# Designing a nanobody against an antirestriction protein

An aspartate ends the chain of this antirestriction protein from Pseudomonadota, presenting a negative charge beside a largely helical surface. That patch is the site addressed here by a nanobody of 113 residues.

Target sequence: MSNINVETEYPIITVQRVEDDKRMDFLPSALGADYLYGERLIFSWLRELSNDYQGGYWHYYWLSNGAFYMAPDISSKLRLVWANNFFDGEMSADAAGIVATLYGLNHLSSITHSDMLIERYHGLCQHVGHHPESSLIWRAID

Starting nanobody: DVQLQASGGGSVQAGGSLRLSCVASQNLSDFYILGWYRQVPGSQRERVALIPSDITIYAGSVEGRFTISRDNAKNSIYLQMNNLKPEDSAVYYCRAKSVWAYWGQGTQVTVSS

Predicted starting complex, target first:
Amino acid sequence: MSNINVETEYPIITVQRVEDDKRMDFLPSALGADYLYGERLIFSWLRELSNDYQGGYWHYYWLSNGAFYMAPDISSKLRLVWANNFFDGEMSADAAGIVATLYGLNHLSSITHSDMLIERYHGLCQHVGHHPESSLIWRAID
Amino acid sequence: DVQLQASGGGSVQAGGSLRLSCVASQNLSDFYILGWYRQVPGSQRERVALIPSDITIYAGSVEGRFTISRDNAKNSIYLQMNNLKPEDSAVYYCRAKSVWAYWGQGTQVTVSS
Repeated sequence: MSNINVETEYPIITVQRVEDDKRMDFLPSALGADYLYGERLIFSWLRELSNDYQGGYWHYYWLSNGAFYMAPDISSKLRLVWANNFFDGEMSADAAGIVATLYGLNHLSSITHSDMLIERYHGLCQHVGHHPESSLIWRAID
Repeated sequence: DVQLQASGGGSVQAGGSLRLSCVASQNLSDFYILGWYRQVPGSQRERVALIPSDITIYAGSVEGRFTISRDNAKNSIYLQMNNLKPEDSAVYYCRAKSVWAYWGQGTQVTVSS
């Protein structure tokens, strides 16, 4: 019963890091009109979730399905703790960025009711399904 | 609006088995996280089992005894509970999450010694 099932392949989602010359256009394109507030929400969520995060530079990423995320430029793992869903675990900065982006998207979409932000939340969740740290990410955003 | 209908609770003796069911009002593929939680009165609700995508995640206290599964054709998730203990007594709630989270009404499980 541990055989590989013949199932529909979900689409391959590629990640493209945003180059320096395109960073100024990224946040308005990704978050829409409220992008300054959206950015602050994402940073604030990671600060709330992780005492290891002390600010710094973030990378921006477009996904081939039209979603996005951002993640701090930190090489060490970050410990995230969220009492509301009983999460306590260490993950890469890439995974932590995805978690913070999902919390920020959820928060901003609840205020703006933006279909674009809701669709990007869905698209980022599709990426989580293939992420090497998917179990940690799912537990953190539950 | 999403509705989740939990069922299958009841009373059993320690060592017994129960199977919980939760039927969703829409396709399970619309959700990223599906799972079961439990709560005794006066305590915090605790996570029992999750089935995001193709993986399963269990609380340590139930691992090896409980099995979460899904049937997409029936819009249903299940919790097979074997070797039940009195400390498993609780109201069990199913939960489905996409952008928003939705809860079932709960089903009571009572395990007597």

Numbering runs sequentially along each chain and follows no antibody scheme. Every structure and outcome here is a prediction, with no measured affinity behind it.

At the start, the binder's Arg47 and Arg95 form salt bridges with that terminal aspartate, Asp142, and its Tyr37 adds a hydrogen bond. CDR1 and CDR2 meet around the target's Trp138, while CDR3 reaches its Asn106, Ser110 and Tyr121. Each variant is built from the best design so far, the baseline, and compared with it.

## 1. Positions 28, 30 and 52

What happens on changing the binder's leucine 28 to isoleucine, aspartate 30 to lysine and proline 52 to alanine?

The variant scores far above the starting design and becomes the baseline, carrying all three mutations forward. Neither CDR1 position has a steady target contact before or after. In CDR2, Ala52 rests against the target's Trp138 as proline did, and Ser53 now joins it. The binder's Trp100 gains contact with target Asn106, while Tyr32 loses its hydrogen bond to the backbone of target His122. Removing proline may let CDR2 settle around the indole ring, but no mutation can be credited individually.

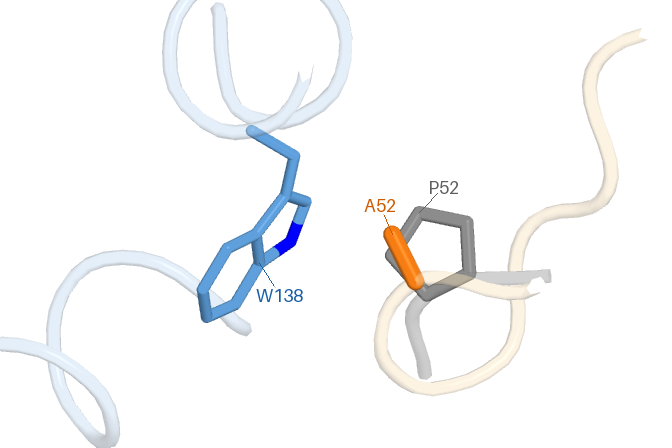
Proline 52 to alanine beside Trp138, with the old side chain gray, the new one orange and target residues blue. Throughout, dashed lines are the polar contacts of just the one model drawn; a bond that most other predictions lack is treated as absent in the text.

## 2. Positions 50, 53 and 97

How does the binder fare with leucine 50 to tyrosine, serine 53 to alanine and lysine 97 to arginine?

It scores far below the baseline. Tyr50 extends leucine's contact with target Asp142 to Arg139, while Ala53 only grazes Trp138. In CDR3, Arg97 keeps the hydrogen bond to target Tyr121 and adds one to the Ile141 backbone, but stops touching Asp142. Two larger side chains may crowd the target's terminus.

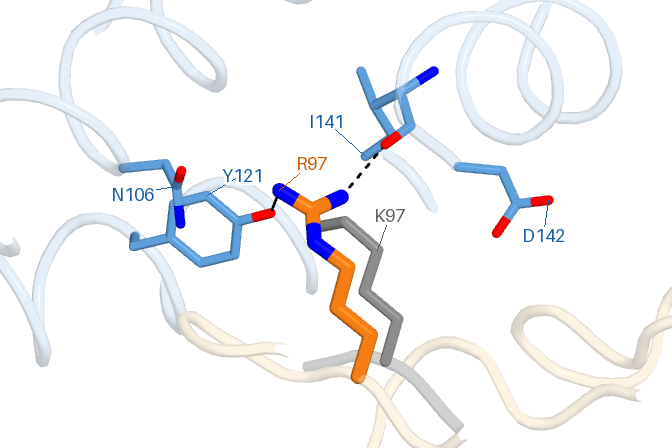
Lysine 97 to arginine, with target Asn106, Tyr121, Ile141 and Asp142.

## 3. Positions 52, 54 and 57

What follows from alanine 52 to glycine, aspartate 54 to glutamine and isoleucine 57 to methionine, all in CDR2?

The score falls far below the baseline, and the binder cannot be placed reliably. Previously Ala52 touched the target's Trp138 and Ile57 its Arg139, while Asp54 had no steady partner. Glycine and methionine may make the loop's surface too flexible, though there are no dependable new contacts to check.

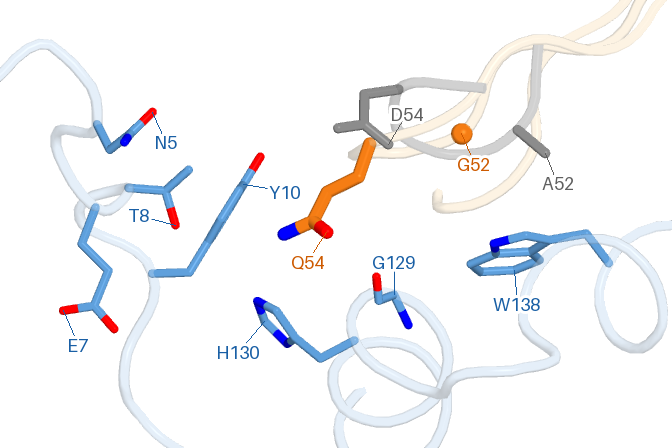
Aspartate 54 to glutamine and alanine 52 to glycine, near target Tyr10, Gly129 and Trp138.

## 4. Position 53

What does serine 53 to glycine do alone?

The variant scores about level with the baseline, which is retained. Serine's contact with target Trp138 fades to a light touch, while the backbone of binder Ser98 gains a hydrogen bond to target Tyr121. The serine side chain appears dispensable here.

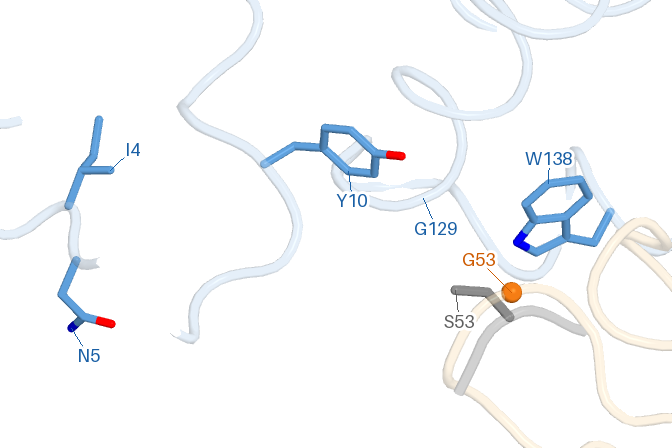
Serine 53 to glycine, with target Tyr10, Gly129 and Trp138 among its neighbors.

## 5. Positions 32, 52 and 53

What if tyrosine 32 to isoleucine and alanine 52 to valine accompany serine 53 to glycine?

This combination scores far below the baseline. Ile32 retains tyrosine's contacts with target His122, Cys125 and Trp138 and adds Tyr121, but cannot hydrogen-bond to His122. Val52 still meets Trp138, whereas Gly53 has no steady contact. The binder's Trp100 trades target Asn106 and Ser109 for Ile118. Since glycine alone was neutral, suspicion falls on the two branched side chains, which may fit less well than a flat ring and a methyl group.

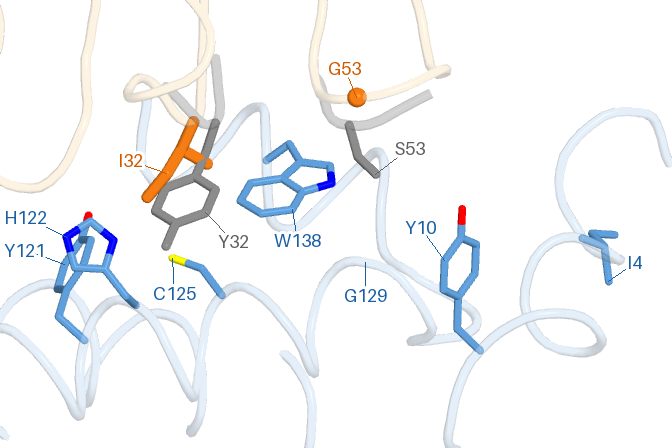
Tyrosine 32 to isoleucine and serine 53 to glycine, around target His122, Cys125 and Trp138.

## 6. Positions 32, 50 and 100

What is the effect of tyrosine 32 to threonine, leucine 50 to proline and tryptophan 100 to asparagine?

Together they score far below the baseline. Thr32 keeps only target Cys125, and Pro50 scarcely reaches Asp142. Asn100 has no steady contact where tryptophan covered the target's Asn106, Ser109 and Ser110. Shrinking a side chain in every CDR probably sacrifices too much buried surface.

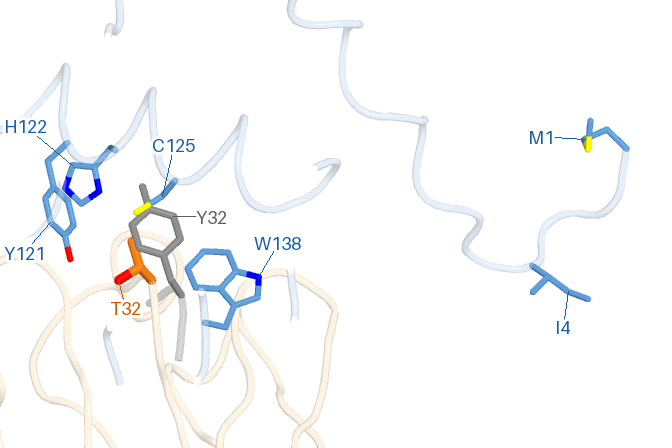
Tyrosine 32 to threonine, facing target His122, Cys125 and Trp138.

## 7. Position 32

How does tyrosine 32 to phenylalanine compare?

It scores above the baseline and replaces it. The hydrogen bond to target His122 disappears, but the ring still lies against His122, Cys125 and Trp138 and now reaches Gln126. The binder's Val99 gains target Ile118, while Trp100 loses Asn106. This isolated mutation suggests that, in this loop, the ring's fit matters more than its hydroxyl.

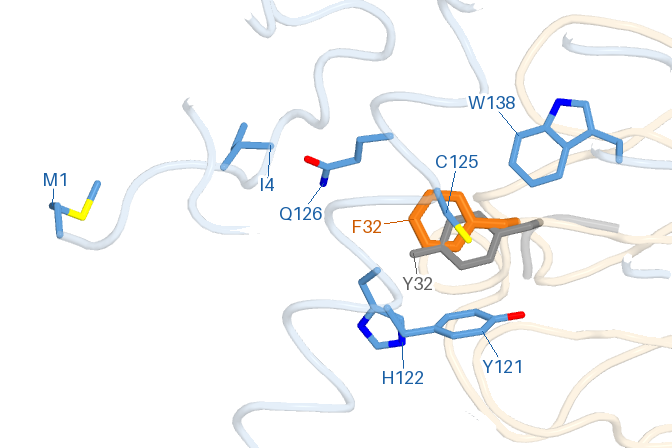
Tyrosine 32 to phenylalanine, with target His122, Cys125, Gln126 and Trp138.

## 8. Position 57

What comes of isoleucine 57 to phenylalanine in CDR2?

The variant scores far below the baseline. Isoleucine lay against the target's Arg139, but phenylalanine finds no steady partner and the binder adopts a different pose. Aromatic rings can stack on arginine, yet this position seems to need isoleucine's compact, branched shape.

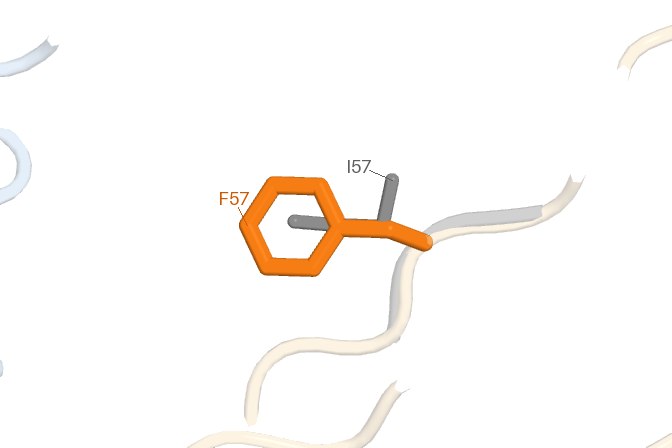
Isoleucine 57 to phenylalanine in superimposed binders, with no target residue close enough to draw.

## 9. Positions 29, 32 and 54

Where do serine 29 to asparagine, phenylalanine 32 to arginine and aspartate 54 to alanine leave the design?

They put its score far below the baseline. The pose shifts, and Arg32 hydrogen-bonds to target His122 and keeps Cys125, but loses Gln126 and Trp138. Position 29 still has no steady contact, and position 54 exchanges a faint touch on target Tyr10 for one on Asn5. A flexible, charged chain may be a poor substitute for the ring.

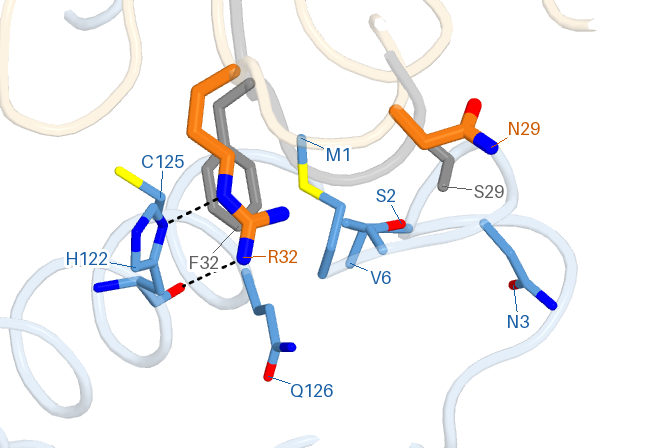
Phenylalanine 32 to arginine and serine 29 to asparagine, near target His122, Cys125 and Gln126.

## 10. Positions 29, 53 and 99

What results from serine 29 to leucine, serine 53 to glycine and valine 99 to isoleucine?

The result scores far below the baseline, with the binder docked differently. Val99 touched target Ile118 and Tyr121 and made a backbone hydrogen bond to Asn106; Ile99 instead meets target Trp45 and His107. Previously unengaged, position 29 forms backbone hydrogen bonds to target Tyr121 and His122, while position 53 leaves Trp138 and brushes His122. Extra bulk at 29 or 99 may disfavor the earlier pose.

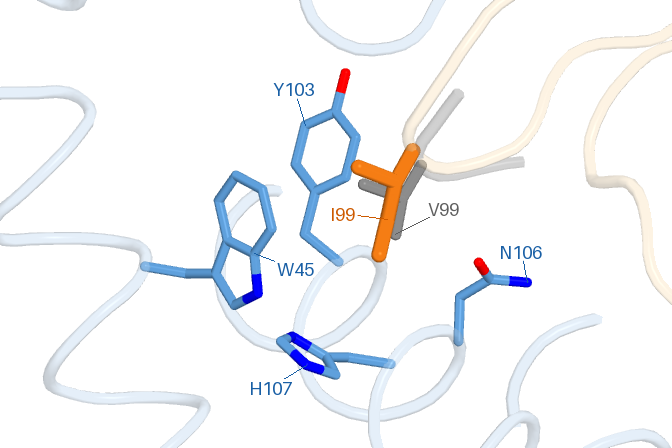
Valine 99 to isoleucine in superimposed binders, with target Trp45, Tyr103, Asn106 and His107.

## 11. Positions 29, 57 and 98

How do serine 29 to aspartate, isoleucine 57 to proline and serine 98 to glycine perform together?

Their score lands far below the baseline. Asp29, like serine, has no steady partner. Gly98 makes a backbone hydrogen bond to target Tyr121, which serine only brushed. However, Pro57 gives up target Arg139, and binder Ile55 loses Trp138. A disturbed CDR2 is a plausible cause, consistent with the sensitivity of position 57.

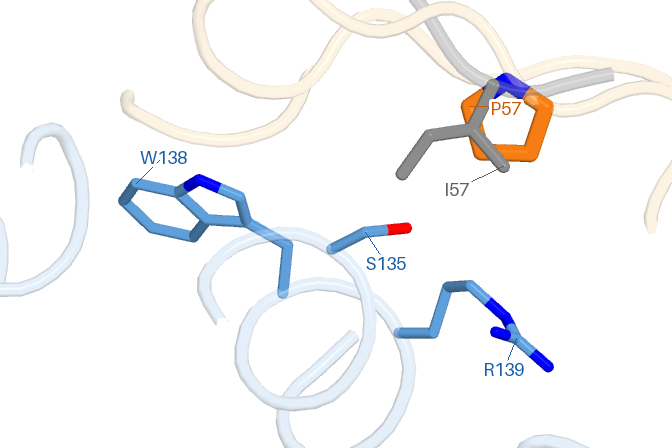
Isoleucine 57 to proline, beside target Ser135, Trp138 and Arg139.

## 12. Positions 50, 57 and 98

What about leucine 50 to serine, isoleucine 57 to tyrosine and serine 98 to tyrosine?

The variant scores far below the baseline, and no trustworthy arrangement of the complex emerges. Leu50 had touched target Asp142, Ile57 had touched Arg139, and Ser98 had skimmed Tyr121 and His122. Tyrosine at 57 may share phenylalanine's poor fit, but the three effects cannot be separated.

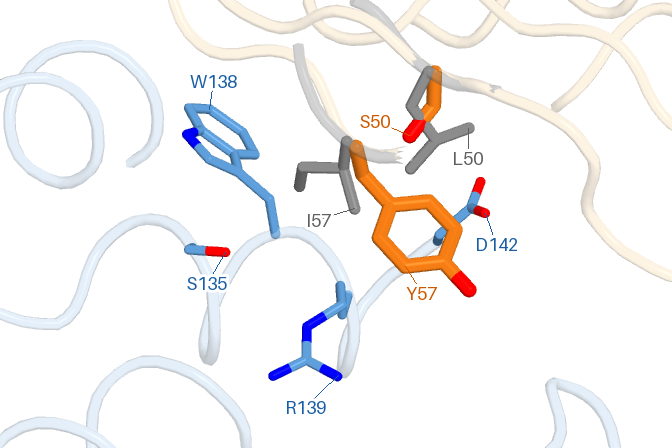
Isoleucine 57 to tyrosine and leucine 50 to serine, overlaid on the baseline pose with target Trp138, Arg139 and Asp142.

## 13. Positions 29, 32 and 98

What happens with serine 29 to proline, phenylalanine 32 to tyrosine and serine 98 to glycine?

This variant scores above the baseline, and all three mutations carry forward. Pro29 lightly touches target Glu7, and Gly98 skims Tyr121 and His122 as serine did. Tyr32 keeps only His122, but the binder's unchanged Phe31 now covers target His122, Cys125 and Gln126. Binder Ile55 loses target Ser135 and Trp138.

Proline may reshape CDR1 so that Phe31 takes over much of its neighbor's role. That would explain why tyrosine is acceptable again, although none of these mutations is tested alone in this background.

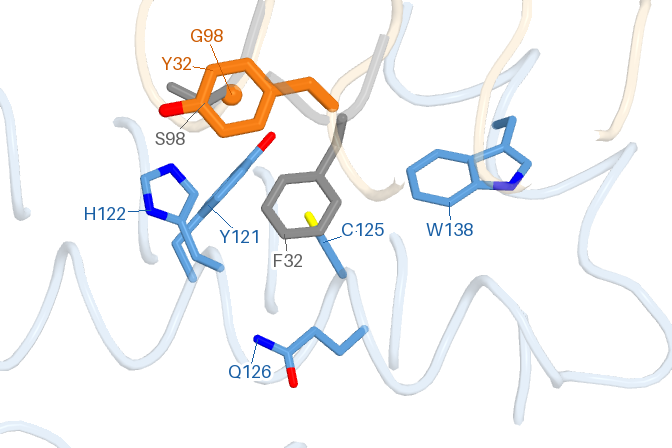
Phenylalanine 32 to tyrosine and serine 98 to glycine, near target Tyr121, His122, Cys125 and Gln126.

## 14. Position 33

What does isoleucine 33 to arginine do in CDR1?

It scores below the baseline. Arg33 keeps contact with target Trp138 and Ile141 and adds hydrogen bonds to Tyr121 and the Ile141 backbone. Yet it loses Asp142, forming no salt bridge, and binder Lys97 loses its own bond to Tyr121. Arginine seems to compete with that lysine while bringing charge into a spot suited to a hydrophobic side chain.

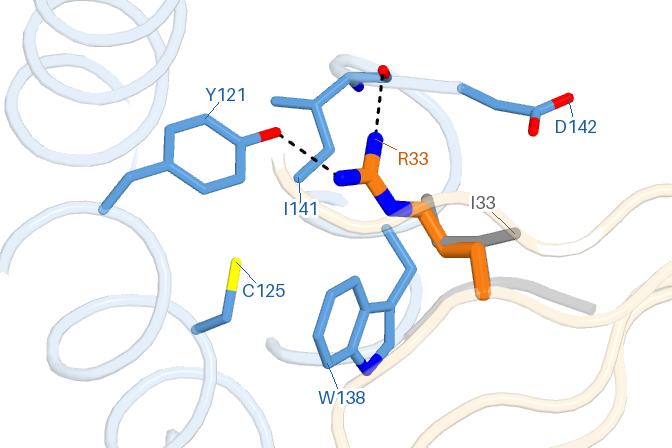
Isoleucine 33 to arginine, among target Tyr121, Trp138, Ile141 and Asp142.

## 15. Positions 29, 31 and 57

How does the design respond to proline 29 to tyrosine, phenylalanine 31 to arginine and isoleucine 57 to threonine?

Its score drops far below the baseline, and the binder's placement becomes uncertain. The mutations remove the proline beside target Glu7, the ring covering His122, Cys125 and Gln126, and the isoleucine against Ser135 and Arg139. Losing nonpolar contact in both loops is a plausible explanation.

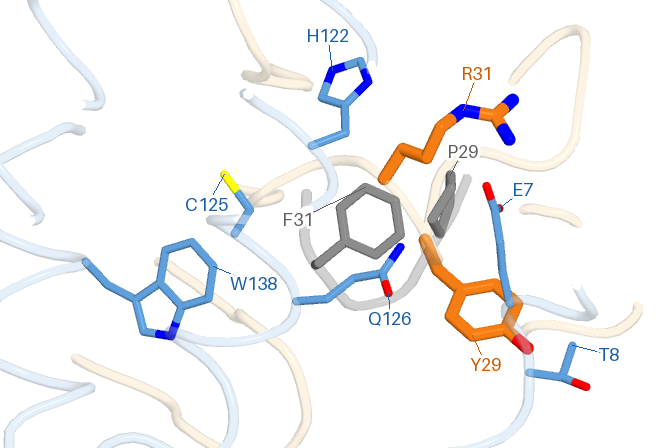
Phenylalanine 31 to arginine and proline 29 to tyrosine, overlaid on the baseline pose with target Glu7, His122, Cys125 and Gln126.

## What this target wants from a binder

Variant 13 is the best overall, scoring far above the start with a confidently predicted interface. Its net mutations are leucine 28 to isoleucine, serine 29 to proline, aspartate 30 to lysine, proline 52 to alanine and serine 98 to glycine.

Final nanobody: DVQLQASGGGSVQAGGSLRLSCVASQNIPKFYILGWYRQVPGSQRERVALIASDITIYAGSVEGRFTISRDNAKNSIYLQMNNLKPEDSAVYYCRAKGVWAYWGQGTQVTVSS

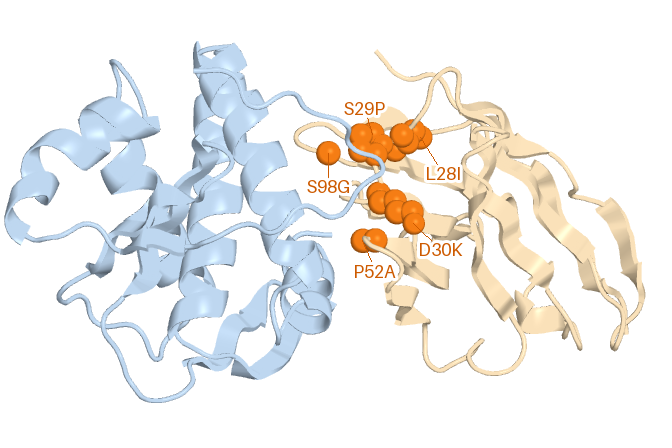
The final complex, with the target pale blue, the binder pale orange and side chains that differ from the start as orange spheres.

The predictions favor an aromatic ring from binder position 31 or 32 against the target's His122, Cys125 and Gln126. Around target Trp138, they favor hydrophobic Ile33 and small Ala52, with serine or glycine tolerated at 53. Binder Ile57 suits the surface by target Ser135 and Arg139.

Target Asp142 is held by the binder's Arg47, Arg95 and Tyr37, which are never varied, with Leu50 alongside. In CDR3, Lys97 hydrogen-bonds to target Tyr121, while nonpolar Val99 and Trp100 cover the surface around target Asn106, Ser110 and Ile118.

The clearest mutations to avoid are phenylalanine at 57 and arginine at 33, each of which lowers the score alone. Nonaromatic residues at 31 or 32 and replacements at 50, 97, 99 or 100 also accompany low scores, though only in combinations. Overall, the models favor well-fitting nonpolar side chains around the existing charge pairs, and extra hydrogen bonds are no guarantee of better predicted binding.